The site sets a mixed chemical problem: strands rich in arginine, an acidic loop beside them, and a greasy loop patch at the far edge. A binder must answer positive charge, avoid crowding negative charge, and still bury enough nonpolar surface. The target is dihydrodipicolinate reductase from Paracoccaceae, possibly a single domain of it, and the binder is an antibody Fv with a heavy chain (HC) and a light chain (LC). Structures and verdicts alike are computed estimates of interface quality; no experiment supports them.

Target sequence: MKSAAIAILLLIGASGAASAQEVWNRLKGLDLNNGLVAQRLRFDDGATQSFGEDGSTRYAGDTSRRGHWKVAEDKLCAAWPPTVDWACYRVHRSGDGKRLRFTAEDGSETFATYMSR

Starting Fv, HC then LC: VH: QVQLPESGPRLVKPSETLSLTCSVSGESITKGDYEWTWIRQHPGKGLEWIGNILYNGLAIYSPSLKTRLTISIDTSKNQFYLRLNSATAADTAVYYCARSLIVNINGPYFDAGLGVWGQGTTVTVSS VL: DIVMTQSPLSLPVTPGEPASISCRSSQSLVDPYGKSKLDWYLQKPGQSPQLLIYLASNRASGVPDRFSGSGSGTYFTLKISRVEAEDVGVYYCMQNLQYPDTFGQGTKVEIK

This is the structural model for those sequences.
Amino acid sequence: MKSAAIAILLLIGASGAASAQEVWNRLKGLDLNNGLVAQRLRFDDGATQSFGEDGSTRYAGDTSRRGHWKVAEDKLCAAWPPTVDWACYRVHRSGDGKRLRFTAEDGSETFATYMSR
Amino acid sequence: QVQLPESGPRLVKPSETLSLTCSVSGESITKGDYEWTWIRQHPGKGLEWIGNILYNGLAIYSPSLKTRLTISIDTSKNQFYLRLNSATAADTAVYYCARSLIVNINGPYFDAGLGVWGQGTTVTVSS
Amino acid sequence: DIVMTQSPLSLPVTPGEPASISCRSSQSLVDPYGKSKLDWYLQKPGQSPQLLIYLASNRASGVPDRFSGSGSGTYFTLKISRVEAEDVGVYYCMQNLQYPDTFGQGTKVEIK
Repeated sequence: MKSAAIAILLLIGASGAASAQEVWNRLKGLDLNNGLVAQRLRFDDGATQSFGEDGSTRYAGDTSRRGHWKVAEDKLCAAWPPTVDWACYRVHRSGDGKRLRFTAEDGSETFATYMSR
Repeated sequence: QVQLPESGPRLVKPSETLSLTCSVSGESITKGDYEWTWIRQHPGKGLEWIGNILYNGLAIYSPSLKTRLTISIDTSKNQFYLRLNSATAADTAVYYCARSLIVNINGPYFDAGLGVWGQGTTVTVSS
Repeated sequence: DIVMTQSPLSLPVTPGEPASISCRSSQSLVDPYGKSKLDWYLQKPGQSPQLLIYLASNRASGVPDRFSGSGSGTYFTLKISRVEAEDVGVYYCMQNLQYPDTFGQGTKVEIK
């Protein structure tokens, strides 16, 4: 009983502690703006993006783009010519402050890391 | 009164690296979200956009040159640079650096073309 | 890539007369705020290019009011109401909506 209970607890404890929960903090309003402005991001696929104070954004990847960005309703919204439509994302920052998670309206997620200057 | 003199070797041998410097005077290269741009013009031909860089180091390259091209920036020296590897005679051109124009027209800011240009420097690639 | 096509490629002019240059893009240059990302440049003989018109219709600082730009979307016109001798050179349109930024072939304006 005691030995089997210890083995079961270790398995249950390993299962329950198998992921120290990654903490993600929602960025809103001014904190969202300040978390993006003058920052360069690298996405997991290797592309990079920059957010200008002037509301410009630049994406460098397989196809590079010039776009516009703003914070609206506590979301990051961006528009990428030739399209004129805005797409908005909820943005979360990891607990260690090094990564961002962008959640589209359909729930799809994209991840990026702050780059050194 | 922003000025953008280009400098570097005027003669480059084939297969070597073409390297140019744009020195920015009259303002800090970090002043705004400008596109610090390289343009070239082949003899008797029109203008070709090569690429640009933001002051934070994000660079965008012309797809036709991307595999040979590096654009970099040194904000402490107020300079940005062009490196084009494996030069050929087809790279013979006048090279210009330029700065974008940023305007506010009743609302957001826009990138509105290339408002400031250097005087140009001729680079010849030949033996 | 967005292809920019200028017409005419050569434009002999008489001083005092109007001149007109057209530029067509292979796709719309309208950005999400409704602006057409089209510029006009003049390269005078032996000089660097200089910006004349930005966002299709706005004169750059110091450009005389005889220069005007019009159009939106895919078709644009640069007009010189009264050509002067110092207006000779090669005129380029350029788009900066999408990378790579692309120029028209140029229109050489010269006194006949």

Numbering runs sequentially along each chain. On the target, R40, R58, R65 and R66 supply the positive charge, E53 and D54 the negative, and A79, P81, P82, V84 and W86 the greasy patch, with H68 nearby. In the starting model, HC E35 and D111 and LC D101 form salt bridges with the arginines. HC L58 covers the strands, while LC P32 and Y33 sit at H68 and the greasy patch. This design is the first reference.

## Variant 1: HC I60V, LC P32Y

HC I60, in CDR-H2, packs against target A60 and S64. LC P32, in CDR-L1, touches H68, A79, P81 and V84. The first mutation trims an aliphatic side chain; the second replaces a compact ring with a large aromatic one.

Predicted binding is much weaker, and the reference stays. The model finds no reliable placement for either new residue, so there are no new contacts to interpret. The bulk of tyrosine may not suit the LC site, but the pair cannot separate that from the change at HC 60.

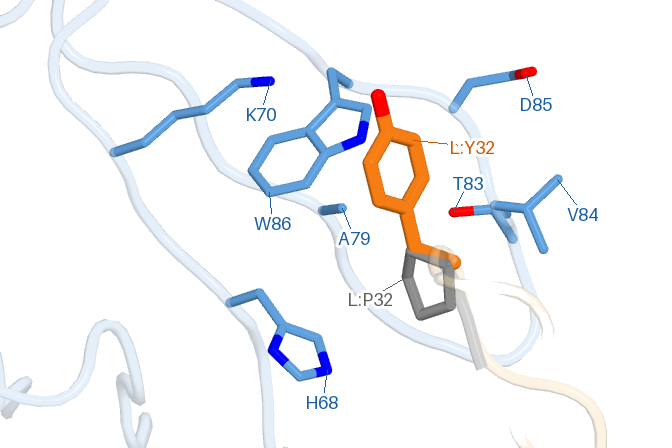
Close-up of LC P32Y laid onto the earlier design's pose, with the old side chain gray, the new one orange and target residues blue, including H68, A79, V84 and W86. Here and below, any dashes link polar atoms that lie close in one sampled model; the text goes by what most predictions agree on, which may be fewer bonds.

## Variant 2: HC E35D, HC L58H

HC E35, in CDR-H1, packs on R58 and forms salt bridges with R58 and R66. HC L58, in CDR-H2, lies over R40, T48, Q49, S50 and A60. One mutation shortens an acid; the other swaps a greasy side chain for a polar ring.

The calculation disfavors the pair, and the reference is kept. D35 retains both salt bridges but loses its packing on R58. H58 gains hydrogen bonds to T48 and S50, and gives up A60. Those polar gains evidently do not compensate, perhaps because histidine is less greasy than leucine, though the shortened acid may share the blame.

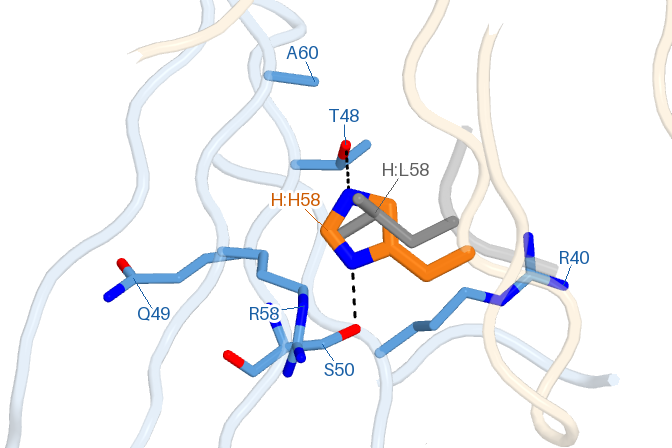
Close-up of HC L58H, with target R40, T48, Q49, S50, R58 and A60.

## Variant 3: HC L58F, HC F110G

The same L58 now becomes phenylalanine, keeping its greasy character while adding an aromatic ring. In CDR-H3, F110, which makes only marginal contact with H68, becomes glycine.

Predicted binding is improved, and this variant becomes the reference. F58 keeps every contact of L58 and adds R58 and Y59. G110 has only a faint contact with D54. Several hydrogen bonds disappear elsewhere, including the one from LC D31 to H68. The wider reach of F58 is a plausible reason for the gain, but the contribution of F110G is not isolated.

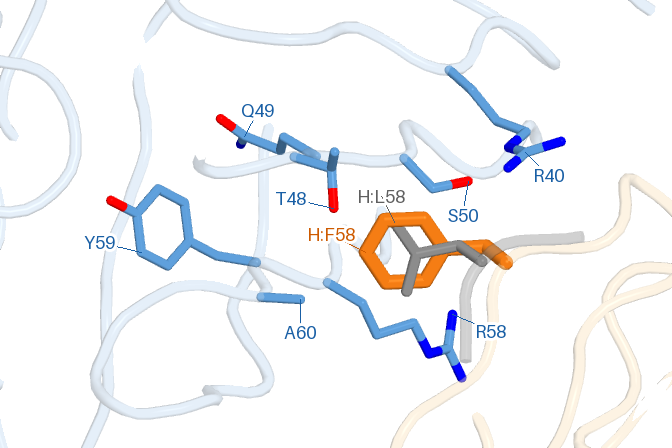
Close-up of HC L58F, with target R40, T48, Q49, S50, R58, Y59 and A60.

## Variant 4: HC I60S, LC P32Y

LC P32Y returns on the new reference, where P32 also touches W86. This time its partner is I60S, which puts a small polar side chain where isoleucine packs on A60 and S64.

Predicted binding is greatly reduced, so the reference does not change. Again neither new residue can be placed with confidence. P32Y has now appeared in two strongly disfavored pairs, each with a smaller residue at HC 60; the two positions remain entangled.

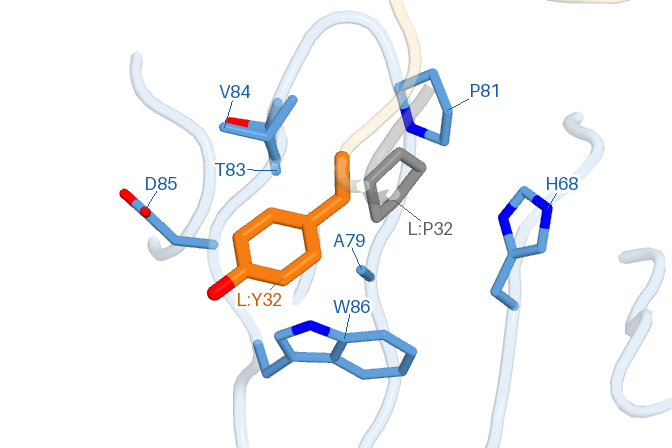
Close-up of LC P32Y laid onto the earlier design's pose, with target H68, A79, P81, V84 and W86 among the residues drawn.

## Variant 5: HC D111Q, LC Y99D

HC D111, in CDR-H3, forms a salt bridge with R58 but lies near D54, a like charge. LC Y99, in CDR-L3, packs across R58, S64, R65 and R66 and hydrogen-bonds to R66. The mutations neutralize the first and turn the second into an acid.

The calculation strongly disfavors this variant; the reference remains. Q111 has only a slight contact with D54, and the salt bridge to R58 is gone. D99 gains a salt bridge with R66 but covers only that residue. One likely reading is that a new charge pair does not repay the lost ion pair and aromatic surface together.

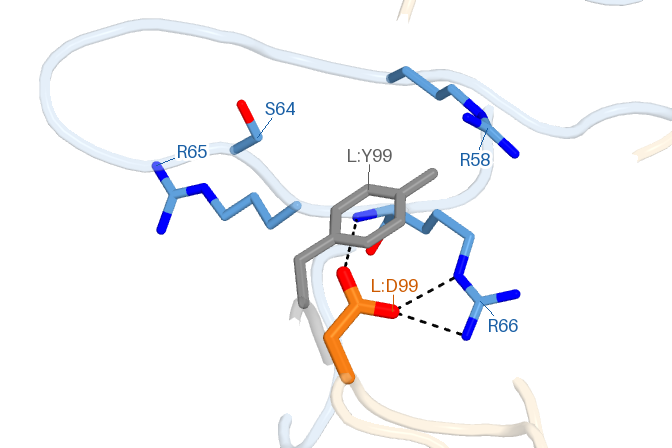
Close-up of LC Y99D, with target R58, S64, R65 and R66.

## Variant 6: LC Y33R, LC D101L

LC Y33 packs on H68 and W86. LC D101, in CDR-L3, forms a salt bridge with R66. The variant places a positive charge at the first position and removes a negative one at the second.

Predicted binding is far weaker, and the reference holds. Neither residue gets a dependable placement. Both mutations shift the binder's charge in the positive direction, which should suit an arginine-rich surface poorly; their separate effects are unknown.

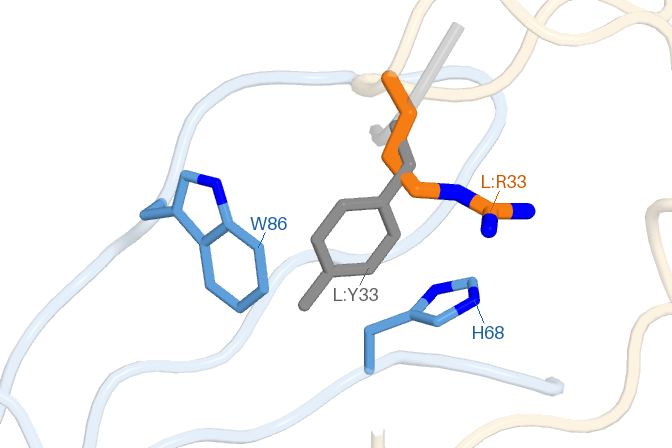
Close-up of LC Y33R laid onto the earlier design's pose, with target H68 and W86.

## Variant 7: LC Q98Y

LC Q98, in CDR-L3, uses its side chain to hydrogen-bond to the backbone of P81. The single mutation to tyrosine offers an aromatic ring instead.

The calculation favors it, and the variant becomes the reference. Y98 packs on P81, replacing the hydrogen bond with nonpolar contact, while the neighboring LC Y99 loses its packing on R58. Because nothing else changes, the predicted gain belongs to this mutation, probably because an aromatic ring suits a proline surface.

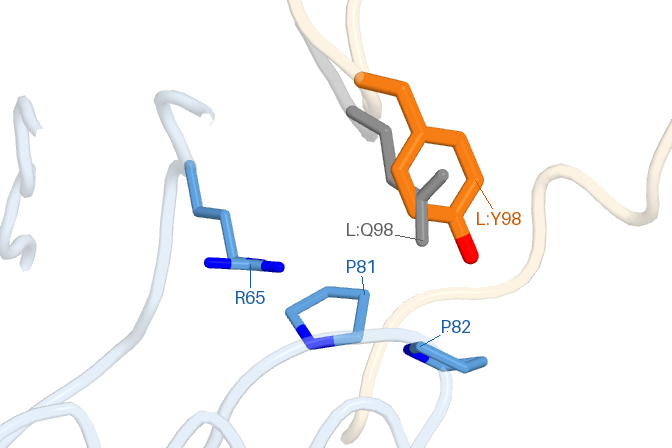
Close-up of LC Q98Y, with target R65, P81 and P82.

## Variant 8: HC N104S

HC N104 lies in CDR-H3 but has no lasting contact with the target. Serine is a smaller polar replacement.

Predicted binding is essentially unchanged, and the reference is retained. S104 makes no steady contact either, which fits the flat result.

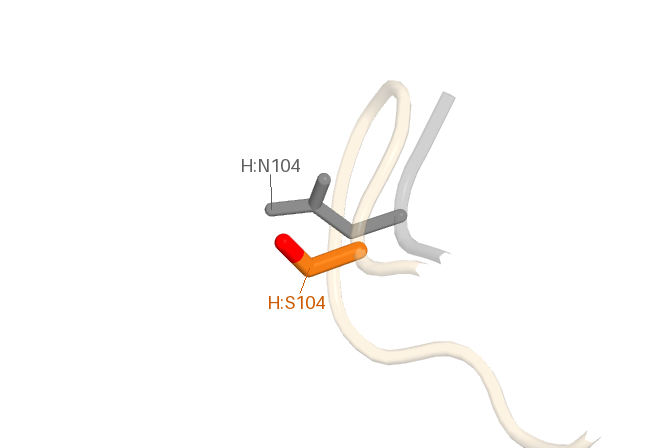
Close-up of HC N104S, where no target residue is close enough to be drawn.

## Variant 9: LC P32I, LC Y33F

In the current reference, LC P32 packs on H68, A79 and P81, and Y33 on H68 and W86. Isoleucine brings a larger aliphatic side chain to the first position; phenylalanine removes only the hydroxyl at the second.

Predicted binding is stronger, and both mutations carry forward in the new reference. I32 adds V84 and W86 to its contacts, F33 keeps H68 but not W86, and LC D31 both packs on and hydrogen-bonds to H68. Greater aliphatic contact at position 32 may explain the gain, although the pair does not isolate it.

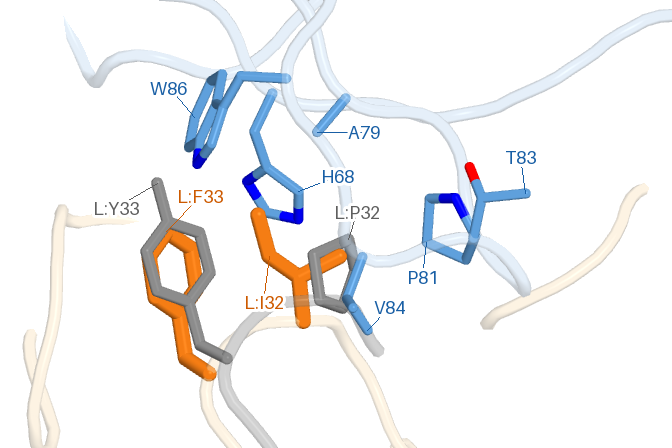
Close-up of LC P32I and Y33F, with target H68, A79, P81, V84 and W86 among the residues drawn.

## Variant 10: LC Y98I, LC D101S

LC Y98 now packs on both P81 and P82, and D101 holds its salt bridge with R66. The variant replaces the aromatic ring with an aliphatic chain and the acid with a neutral polar residue.

The pair is heavily disfavored by the calculation, leaving the reference in place. I98 and S101 each make only a glancing contact with R66. The proline contacts and the salt bridge vanish together, so the loss cannot be divided between them.

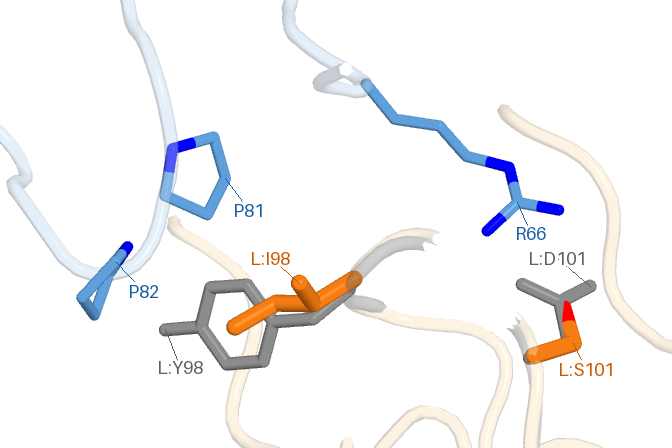
Close-up of LC Y98I and D101S, with target R66, P81 and P82.

## Variant 11: HC N56E, LC D101S

HC N56 hydrogen-bonds through its side chain to the backbone of A38, and its own backbone bonds to R40. It also packs on R40 and hydrogen-bonds to S50. Glutamate adds a negative charge there, while D101S again removes the partner of R66.

Predicted binding is reduced, and the reference stands. E56 packs on A38 and R40 and keeps the bonds to R40 and S50, but the side-chain bond to the A38 backbone is lost. S101 offers R66 a hydrogen bond in place of a salt bridge. Losing that charge pair is a reasonable suspect, not a proven one.

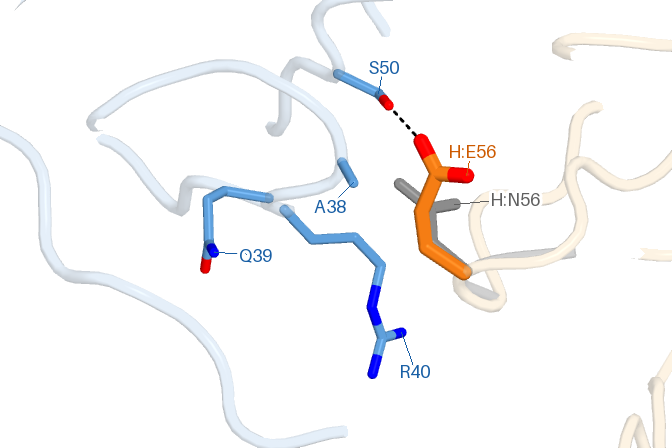
Close-up of HC N56E, with target A38, Q39, R40 and S50.

## Variant 12: HC Y55H, HC F58N

HC Y55 has only a slight contact with A38. F58 spreads over R40, T48, Q49, S50, R58, Y59 and A60. Both aromatic residues are replaced, F58 by a small polar one.

Predicted binding drops sharply; the reference is unchanged. N58 hydrogen-bonds to R40 and packs only on T48, H55 has no steady contact, and the whole pose shifts. Loss of greasy surface at 58 is the likelier cause, given how little Y55 touches.

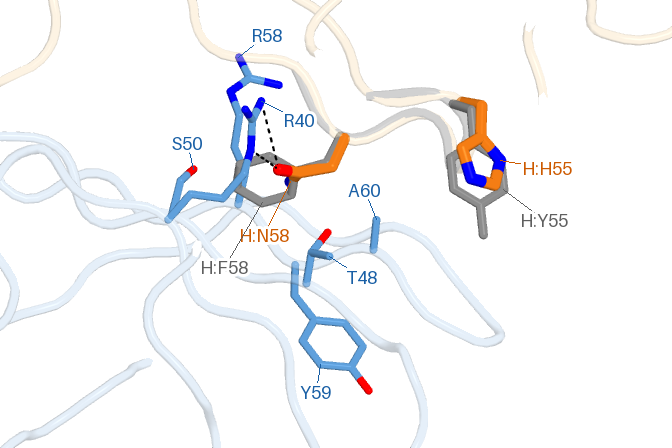
Close-up of HC F58N and Y55H, the old binder laid onto the new pose, with target R40, T48, S50, R58, Y59 and A60.

## Variant 13: HC F58L, LC I32P

This variant restores two starting residues at once. F58 has the broad strand contact just described, and LC I32 covers H68, A79, P81, V84 and W86.

The calculation disfavors the double reversal, and the reference is kept. L58 loses Y59 but holds the other contacts. P32 touches only P81, T83 and V84, and the hydrogen bond from LC D31 to H68 goes too. Smaller nonpolar side chains at both sites fit the weaker prediction, with the shares unresolved.

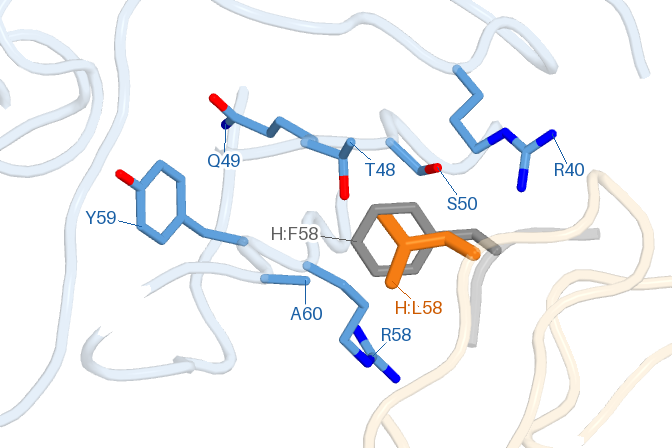
Close-up of HC F58L, with target R40, T48, Q49, S50, R58, Y59 and A60.

## Variant 14: HC D33H, HC F58V

HC D33 packs on G52 and hydrogen-bonds to the backbone of E53, despite lying near the like charge of D54. Histidine removes that acid. At 58, valine stays greasy but is much smaller than phenylalanine.

Predicted binding is much reduced, and the reference persists. Neither replacement settles into a trustworthy position, so the contacts do not explain which change matters more.

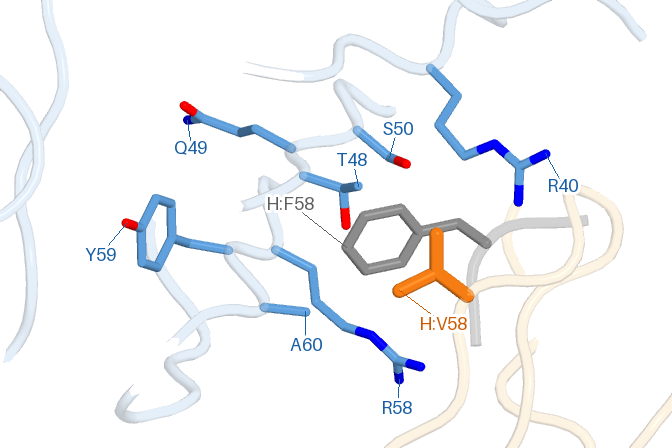
Close-up of HC F58V, with target R40, T48, Q49, S50, R58, Y59 and A60.

## Variant 15: HC I60A, LC Y98E

HC I60 packs on A60 and S64; LC Y98 packs on P81 and P82. Alanine shortens the first side chain, and glutamate puts a charge in place of the second's aromatic ring.

The calculation strongly disfavors the variant, so the reference survives. A60 of the binder has no steady target contact, and E98 only grazes R66, P81 and P82. A charged side chain is a poor match for prolines, but the loss at HC 60 may contribute as well.

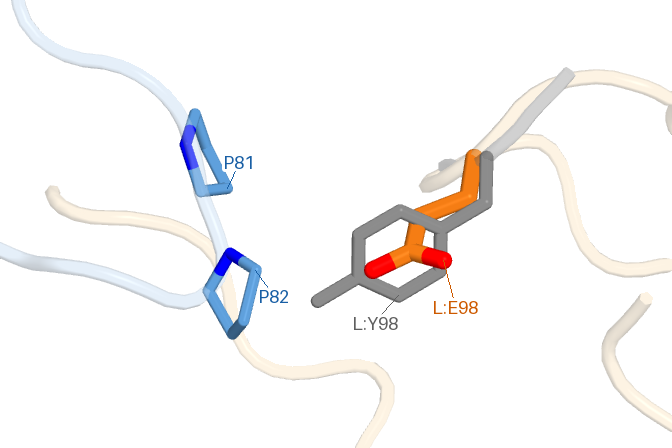
Close-up of LC Y98E, with target P81 and P82.

## The final reference

The best design is the variant 9 reference. It carries HC L58F and F110G with LC Q98Y, P32I and Y33F, and its predicted binding is far stronger than that of the start.

Final Fv, HC then LC: VH: QVQLPESGPRLVKPSETLSLTCSVSGESITKGDYEWTWIRQHPGKGLEWIGNILYNGFAIYSPSLKTRLTISIDTSKNQFYLRLNSATAADTAVYYCARSLIVNINGPYGDAGLGVWGQGTTVTVSS VL: DIVMTQSPLSLPVTPGEPASISCRSSQSLVDIFGKSKLDWYLQKPGQSPQLLIYLASNRASGVPDRFSGSGSGTYFTLKISRVEAEDVGVYYCMQNLYYPDTFGQGTKVEIK

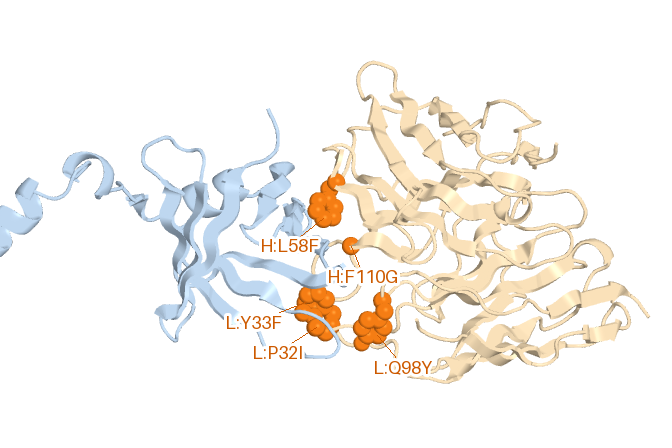
The whole final complex, with the target pale blue, the binder pale orange, and the side chains that differ from the start as orange spheres.

## What this target wants

The predictions favor a large, greasy, aromatic residue at HC 58, over the strand surface from R40 to A60. Phenylalanine is in the best design, and every variant with leucine, histidine, asparagine or valine there falls behind its reference, though always with a second mutation. LC 98 wants an aromatic ring against P81 and P82; tyrosine's gain over glutamine is the clearest single result. At LC 32, isoleucine appears to suit the greasy patch better than proline, and tyrosine is best avoided, again judging from pairs. LC 33 accepts phenylalanine, while arginine appears only in a failed prediction.

Acids facing the arginines look worth keeping: HC E35 and D111, and LC D101. Every variant that alters one scores worse, but none tests it alone. The same caution covers HC I60, whose smaller replacements all appear in strongly disfavored pairs, and LC Y99, where an acid gains a salt bridge but loses surface. HC 104, away from the target, offers little leverage. Overall, the predictions favor broad nonpolar cover on the strands and prolines, negative charge kept for the arginines, and no trade of buried surface for an isolated polar contact.